# Nanobody substitutions against a Timema prokineticin domain-containing protein

The target was a prokineticin domain-containing protein from Timema.

Target sequence: MSAMFYRCLGLVMLSTLIYAERPFYIKCQDSNECGVGRCCSIAGNRYSVPACGALQEVGGSCRPDGHRTYNMSLTYPDGATVDFTNIYYLFCACAPGLECDRVTSSCQVVDEILADNYLIQ

Starting nanobody, numbered sequentially along the chain: QVQLVESGGGVVQPGRSLRLSCAASGFTIKYTPMGWYRQAPGKQRELVASIRYSGDRINYADSVKGRFTISRDNSKNTMYLQMNSLKPEDTAVYYCATVIRQYGEKNNYWGQGTQVTVSS

Computed backbone of the complex, before any changes:
């Protein structure tokens, strides 16, 4: 009974801990966990591990549709399978106020002008 | 998410000064235009001062030129309005605002406002 209980309790406790934990090399599984102004991104190499990075600054690298996010499941060489949601490929999106310039593939300022009178819209 | 919070309003006598602050969160103000608007009772909301990305493109309403100074501190993600030589005509609710363009969309964001009352 005690060994079976410890295995059941251990599984519940391990499930709780494993449920809250992932392989040590996984720094993020969802961009929301990276905080404001950051994202979870992953490179295209086989067995790439995602990491939290900052949104791209002026001149930072971007893909024209790089604001799109992905959901995926990857299995690593140690046998761990990790589910990802809301992650970015290669680069985080451009920071607010910037857009990806298709010619340079870099984030450029979109310097909007504030309206003199906001009563029109 | 995107949030703007004004502070520093109050009741002051004519000729005195106030400094308004606008704390931004959920985005960096470095790349966005920021502005102060005001709305007096019975009047339409008007742009008082604005500052654009470079910081060297600052605009003021004629009624406040020489008296008000807009600035920002990107390290604190905060915009300021220094209001000197205040007049009763400056009495209004003051709002900070921004326009954020991202992913081809343009969105306006407003603070809730802070009251400034200039009276004897």
């Amino acid at each position: 009974m005690s060994a079976m209980f410890y295995r059941c309790l251990g599984l519940v406790m391990l499930s709780t801990l494993i449920y809250a934990e992932r392989p040590f090399y996984i720094k993020c599984q969802d961009s929301n966990e990276c905080g404001v102004g950051r994202c979870c991104s992953i490179a295209g190499n086989r067995y790439s591990v995602p990491a939290c990075g900052a949104l791209q600054e002026v001149g930072g690298s971007c893909r024209p549709d790089g604001h799109r996010t992905y959901n995926m499941s990857l299995t690593y060489p140690d046998g761990a399978t990790v589910d990802f949601t809301n992650i970015y490929y290669l680069f985080c999106a451009c920071a607010p106020g910037l857009e990806c310039d298709r010619v340079t593939s870099s984030c450029q300022v979109v310097d909007e002008i504030l309206a003199d009178n906001y009563l029109i819209q | 998410q995107v949030q703007l919070v004004e502070s520093g309003g109050g009741v002051v006598q004519p000729g005195r000064s106030l400094r308004l602050s606008c704390a931004a969160s959920g985005f960096t103000i470095k790349y966005t235009p920021m502005g102060w608007y005001r709305q007096a009772p019975g009047k339409q909301r008007e742009l008082v001062a604005s500052i654009r990305y470079s910081g060297d493109r600052i605009n003021y309403a004629d009624s406040v030129k020489g008296r008000f100074t807009i600035s920002r501190d990107n390290s604190k993600n905060t915009m300021y309005l220094q209001m000197n030589s205040l007049k009763p005509e400056d009495t209004a609710v003051y709002y900070c605002a921004t326009v954020i363009r991202q992913y081809g969309e343009k969105n306006n964001y407003w603070g809730q406002g802070t009251q400034v009352t200039v009276s004897s």

All structures were predicted, and each substitution's effect was inferred from the modelled interface rather than measured.

## CDR1 and CDR2 along target V109 to L114

The first candidate, M34V/Y53N, was computed to be favorable relative to the starting nanobody. In CDR2, Y53 had rested against target V109. The smaller asparagine kept that contact and added hydrogen bonds to the backbone of target V110 and E112. Binder position 34 only grazed target L114 as either methionine or valine, and binder Y103 lost its contact with target A93. The new hydrogen bonds were the most visible gain, but neither substitution was tested alone. Both were carried forward in the parent, the best design so far.

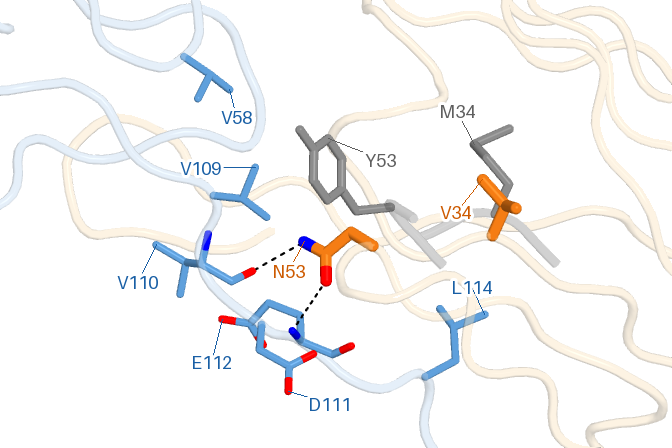
Y53N and M34V, with old side chains gray, new ones orange, and target V58, V109 to E112 and L114 blue. The close-ups each come from a single predicted structure, whose polar contacts are dashed; the text counts only contacts that most of the models share.

## The CDR loops around target P96 and E112

T32S/N53R/R101N was computed to be strongly unfavorable. In the parent, binder R101 lay against target E99 and V110 and formed a salt bridge with E112, while binder T32 only brushed target P96 and G97. Asparagine at 101 could not supply that charge, and arginine at 53 may have disrupted the hydrogen bonds to the target backbone. The candidate could not be placed reliably, so its contacts were unknown.

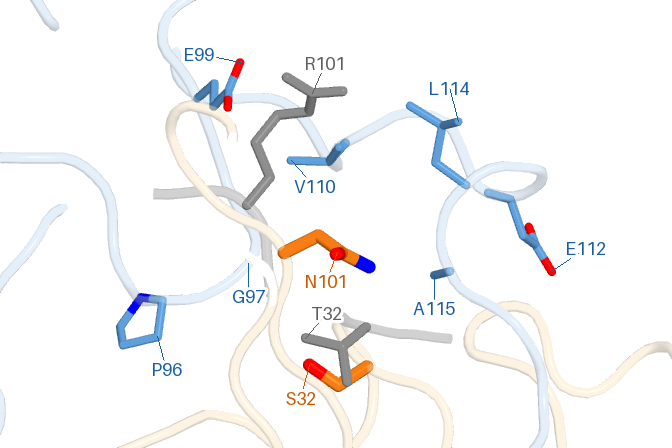
R101N and T32S with target P96, G97, E99, V110 and E112.

Q102I/K106N also came out as strongly unfavorable in the computation, with no dependable binding geometry. Binder Q102 had leaned on target P96, and binder K106 had paired with target E112. Removing that positive charge or introducing a β-branched side chain beside the proline could each have been responsible.

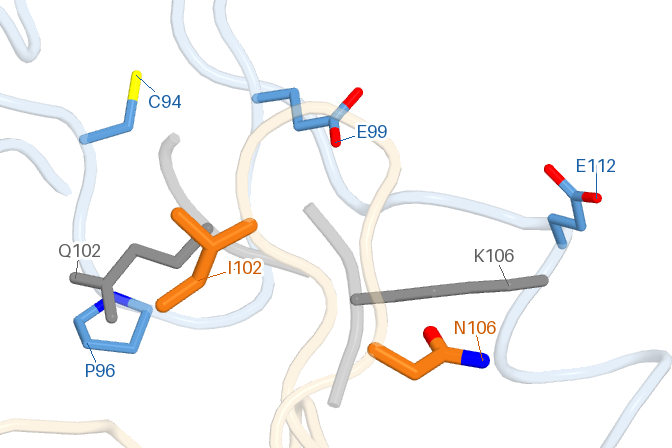
Q102I and K106N with target C94, P96, E99 and E112.

For P33R/V34M/R101Y, the computed effect was again strongly unfavorable, and the complex was too uncertain to interpret. Binder P33 had sat against target E112 and L114, where a long, charged arginine would plausibly fit less well than a compact ring. The candidate also restored methionine at 34 and removed the arginine at 101 that had paired with target E112, so the cause was ambiguous.

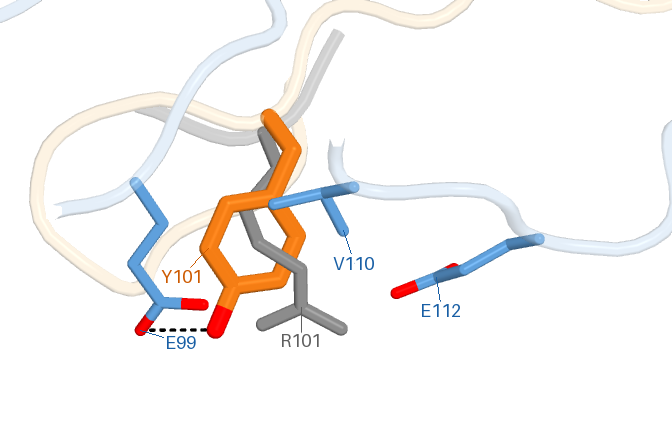
R101Y with target E99, V110 and E112.

R52Y/A97I/R101H was computed to be unfavorable, and the parent stayed unchanged. Binder R52 had formed a salt bridge with target D111 and lain along I113, whereas binder A97 hardly reached target L114. Tyrosine and a mostly neutral histidine would be expected to give up the ion pairs at 52 and 101, though no trustworthy model showed what replaced them.

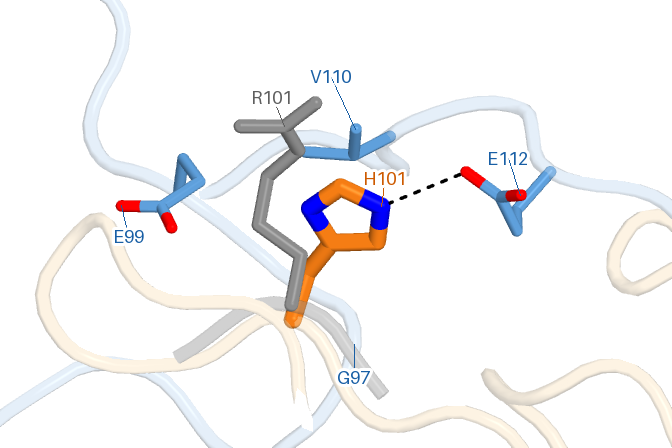
R101H with target G97, E99, V110 and E112.

The adjacent CDR3 substitutions R101Y/Q102W were computed to be favorable. Binder Y101 gave up the salt bridge but packed against target V110 and E112, and its backbone hydrogen-bonded to that of target G97. Where the glutamine had contacted only target P96, W102 covered H67, A93 and P96 and hydrogen-bonded to the backbone of C94. Binder Y103 gained packing against target A93 and C94, as did framework Y37 against target A115.

A broad indole offers both nonpolar surface and a hydrogen-bond donor, which seemed to suit this patch. The result also showed that a charge at 101 was dispensable in this setting, casting suspicion on the earlier partners of R101Y, namely P33R and V34M. Both new aromatics joined M34V/Y53N in the parent.

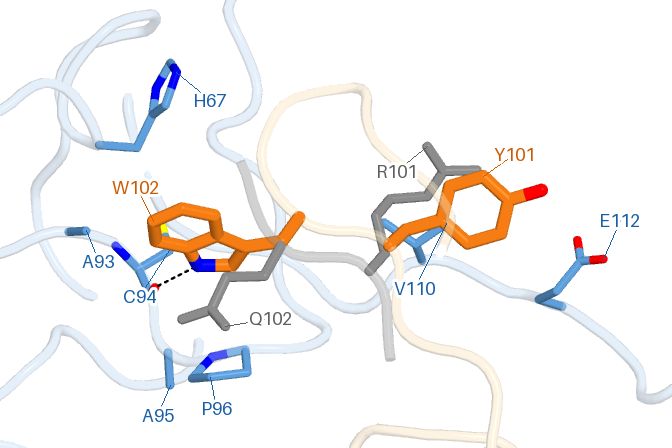
R101Y and Q102W with target H67, A93 to P96, V110 and E112.

## Aromatic contacts in CDR1 and CDR3

The computation rated Y31R/R52N strongly unfavorable. Binder Y31 had hydrogen-bonded to target E57 while its ring lay against E57, V58 and L98. Arginine might complement the glutamate, but it would reproduce that ring packing poorly. R52N also removed a charge paired with target D111. Without a reliable placement, the contacts could not settle which loss mattered.

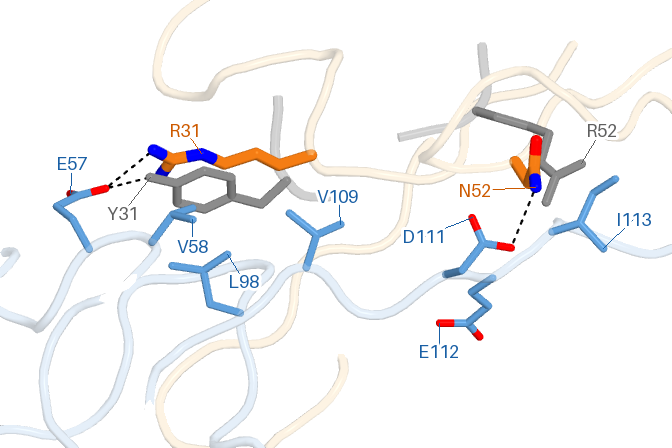
Y31R and R52N with target E57, V58, L98, D111 and I113.

G26I/Y101R/G104R was computed to be unfavorable. Binder R101 regained its salt bridge with target E112 and kept the backbone bond to G97, while binder I26 and R104 merely skimmed target V36 and E99, respectively. Binder N53 recovered a hydrogen bond to the target E112 backbone, but W102 came away from target H67 and A93, and binder P33 from target I113. The restored polar contacts apparently did not make up for the lost packing.

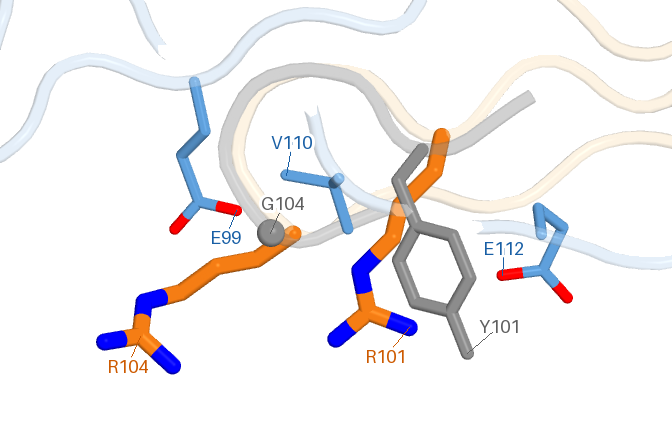
Y101R and G104R with target E99, V110 and E112.

With Y31W/Y103R, the computed result was strongly unfavorable, and no credible complex emerged. Binder Y103 had spread across target P64, G66, H67, A93 and C94 and hydrogen-bonded to the C94 backbone. That largely uncharged surface seemed a poor home for arginine. Tryptophan at 31 stayed aromatic but added bulk and lacked tyrosine's hydroxyl beside target E57, so it may have contributed too.

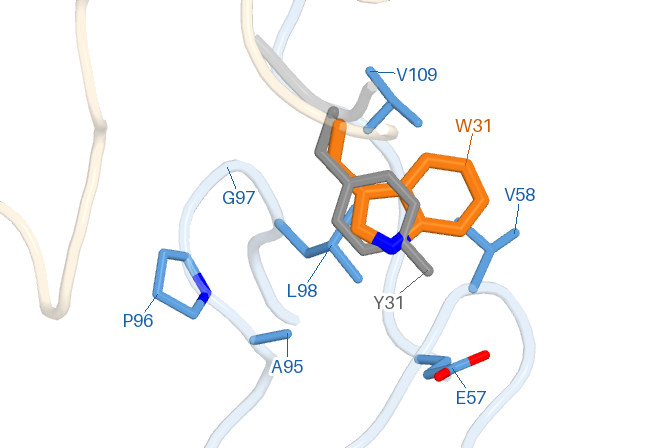
Y31W with target E57, V58, A95 to L98 and V109.

## CDR2 beside target D111 and I113

R52S/N53Y/K106R was computed to be favorable. Binder S52 retained only glancing contact with target D111 to I113, giving up the arginine's salt bridge. Tyrosine, back at 53, exchanged a hydrogen bond to the target V110 backbone for packing on D111 while staying against V109. Binder position 106 left its salt bridge with target E112 to lie against target Y118.

Elsewhere, binder K30 gained a salt bridge with target E57, and binder Y31 reached target G97. Framework Y37 moved its packing from target A115 and Y118 to D116, and framework Q44 lost target L119. These mixed changes gave no single explanation, but they showed that neither the ion pairs at 52 and 106 nor asparagine at 53 was essential. This candidate became the parent.

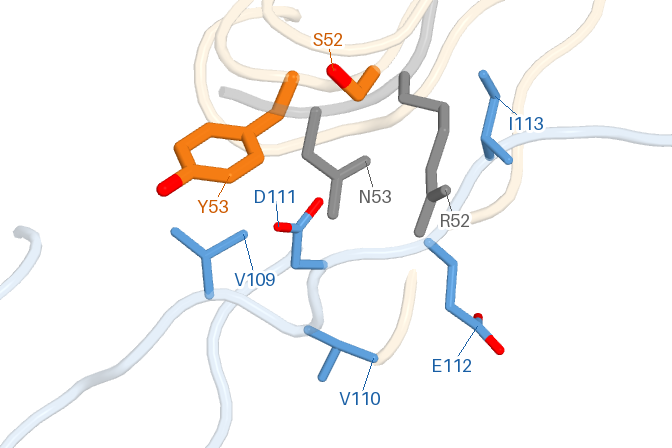
N53Y and R52S with target V109 to I113.

A strongly unfavorable effect was computed for G35H/R57L. Binder R57 had paired with target D111 and rested on I113, whereas leucine only grazed E112. Histidine at 35 pressed against target L119, where the glycine had scarcely met L114. The nanobody shifted, pulling P33 off target E112 and L114 and breaking the hydrogen bond from Y37 to the target A115 backbone. Either added bulk or lost charge could have caused this.

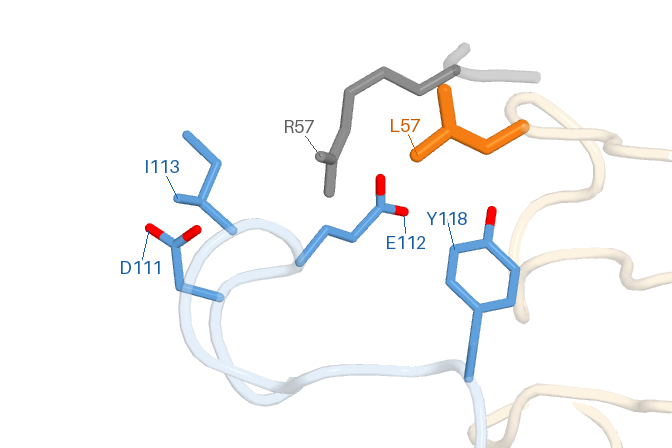
R57L with target D111, E112, I113 and Y118.

S52Y/R57K/I100R was likewise computed to be strongly unfavorable. Lysine preserved the charge that had faced target D111, though not arginine's shape. Tyrosine greatly enlarged binder position 52, and arginine replaced the nonpolar I100 that had lain on target P96. Crowding or a misplaced charge was plausible, but the model was too uncertain to show either.

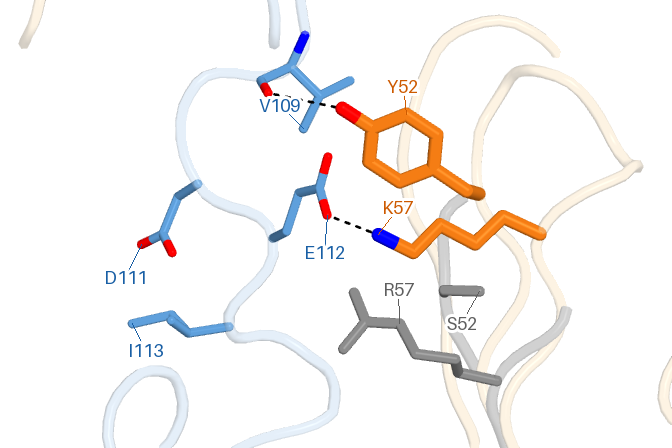
S52Y and R57K with target V109, D111, E112 and I113.

## Target L114 to L119 and the P96 loop

V34N/A97M proved unfavorable in the computation. Both original side chains had made only marginal contact near target L114. Binder M97 now packed against target L119, which N34 just brushed, but binder K30 lost its salt bridge with target E57 and binder Y31 lost target A95 and G97. Positions 34 and 97 generally help organize a nanobody's loop bases, so the effect may have been indirect.

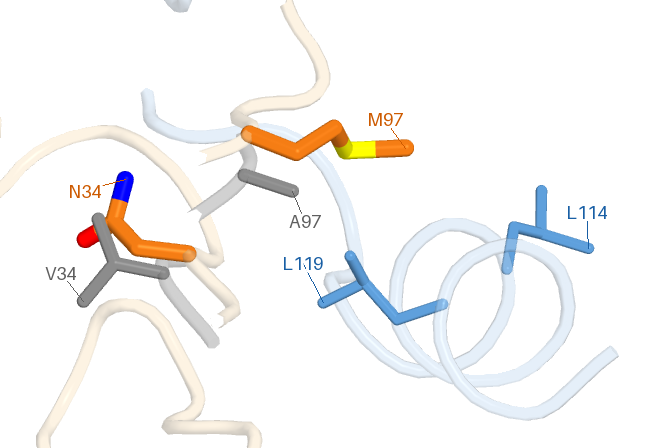
A97M and V34N with target L114 and L119.

V34M/W102R was computed to be strongly unfavorable. Arginine lost the tryptophan's packing on target H67, A93 and P96 and its hydrogen bonds to C94 and E99, leaving only a faint touch on E99. Neighboring binder Y103 lost target P64 and its own bond to C94, and framework Y37 lost target D116. Since position 34 still only grazed target L114, the missing indole was the likelier cause, although it was not isolated.

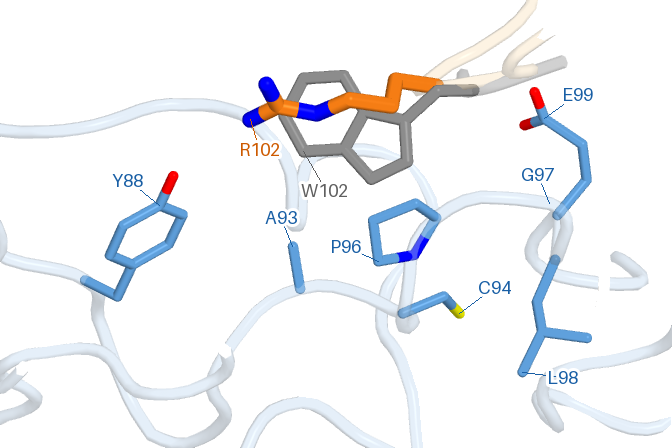
W102R with target Y88, A93, C94 and P96 to E99.

For P33R/T98I/I100W, the computed outcome was strongly unfavorable as well. Binder R33 lay against target Y118 instead of E112 and L114, and I98 lost the threonine's already tenuous contacts. Binder W100 covered target G97 as well as P96, and binder N108 gained target I120. However, binder Y31 and Y37 lost their hydrogen bonds to the backbones of target V58 and A115, respectively, and Y37 left target D116. As with the earlier P33R candidate, the result was consistent with a preference for proline at 33.

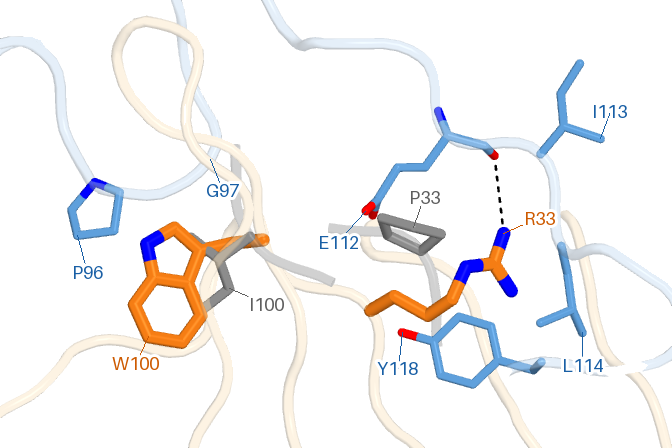
P33R and I100W with target P96, G97, E112 to L114 and Y118.

V34M/I100V was computed to be unfavorable. Valine at 100 still rested on target P96, and position 34 traded a slight contact with target L114 for one with L119. The clearer losses were in the framework: Y37 no longer bonded to target A115 or packed on D116, and binder L47 lost its backbone hydrogen bond to target D116. The local contacts did not explain these distant changes, and the parent was retained.

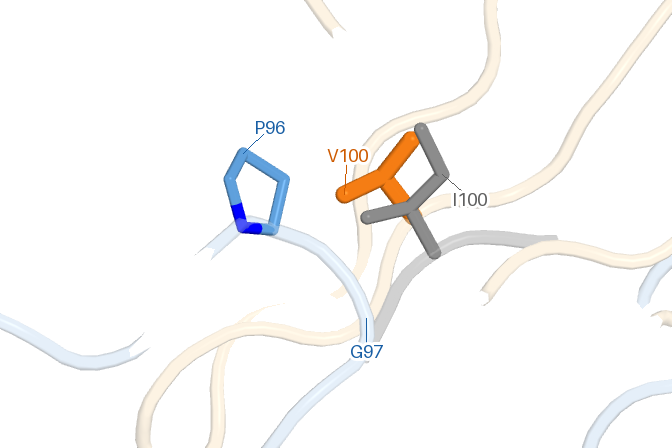
I100V with target P96 and G97.

## The interface as a whole

The best design carried M34V/R52S/R101Y/Q102W/K106R, with position 53 back at its original tyrosine. It was computed to be much more favorable than the start, and its interface was predicted with moderate confidence.

Final sequence: QVQLVESGGGVVQPGRSLRLSCAASGFTIKYTPVGWYRQAPGKQRELVASISYSGDRINYADSVKGRFTISRDNSKNTMYLQMNSLKPEDTAVYYCATVIYWYGERNNYWGQGTQVTVSS

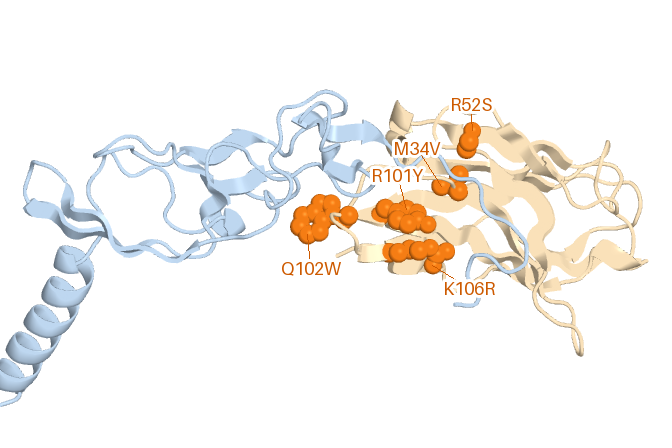
The final complex, with the target pale blue, the binder pale orange and side chains that differ from the start as orange spheres.

The predictions favored an aromatic run in CDR3. Binder Y101 lay against target V110 and E112, while W102 and Y103 covered the surface around target H67, A93 and C94, supported by hydrogen bonds to target C94, G97 and E99. Nonpolar binder I100 sat on target P96. In CDR1, the preferred design kept tyrosine at 31 and lysine at 30 beside target E57, with a compact proline at 33 against target E112 and L114. Valine at 34 made little contact, yet every candidate that replaced it fared worse, always alongside other substitutions.

In CDR2, the predictions favored a small residue at 52 together with Y53 on target V109 and R57 paired with target D111. Framework Y37 and L47 held target A115 and D116, and CDR3 residue R106 lay on target Y118.

The predictions argued against combinations that put arginine at binder positions 31, 33, 100, 102 or 103, or added bulk at 35 or 97, although none of these changes was tested singly. Despite the acidic residues at this site, modelled binding appeared to depend more on aromatic packing and hydrogen bonds to the target backbone than on adding positive charge.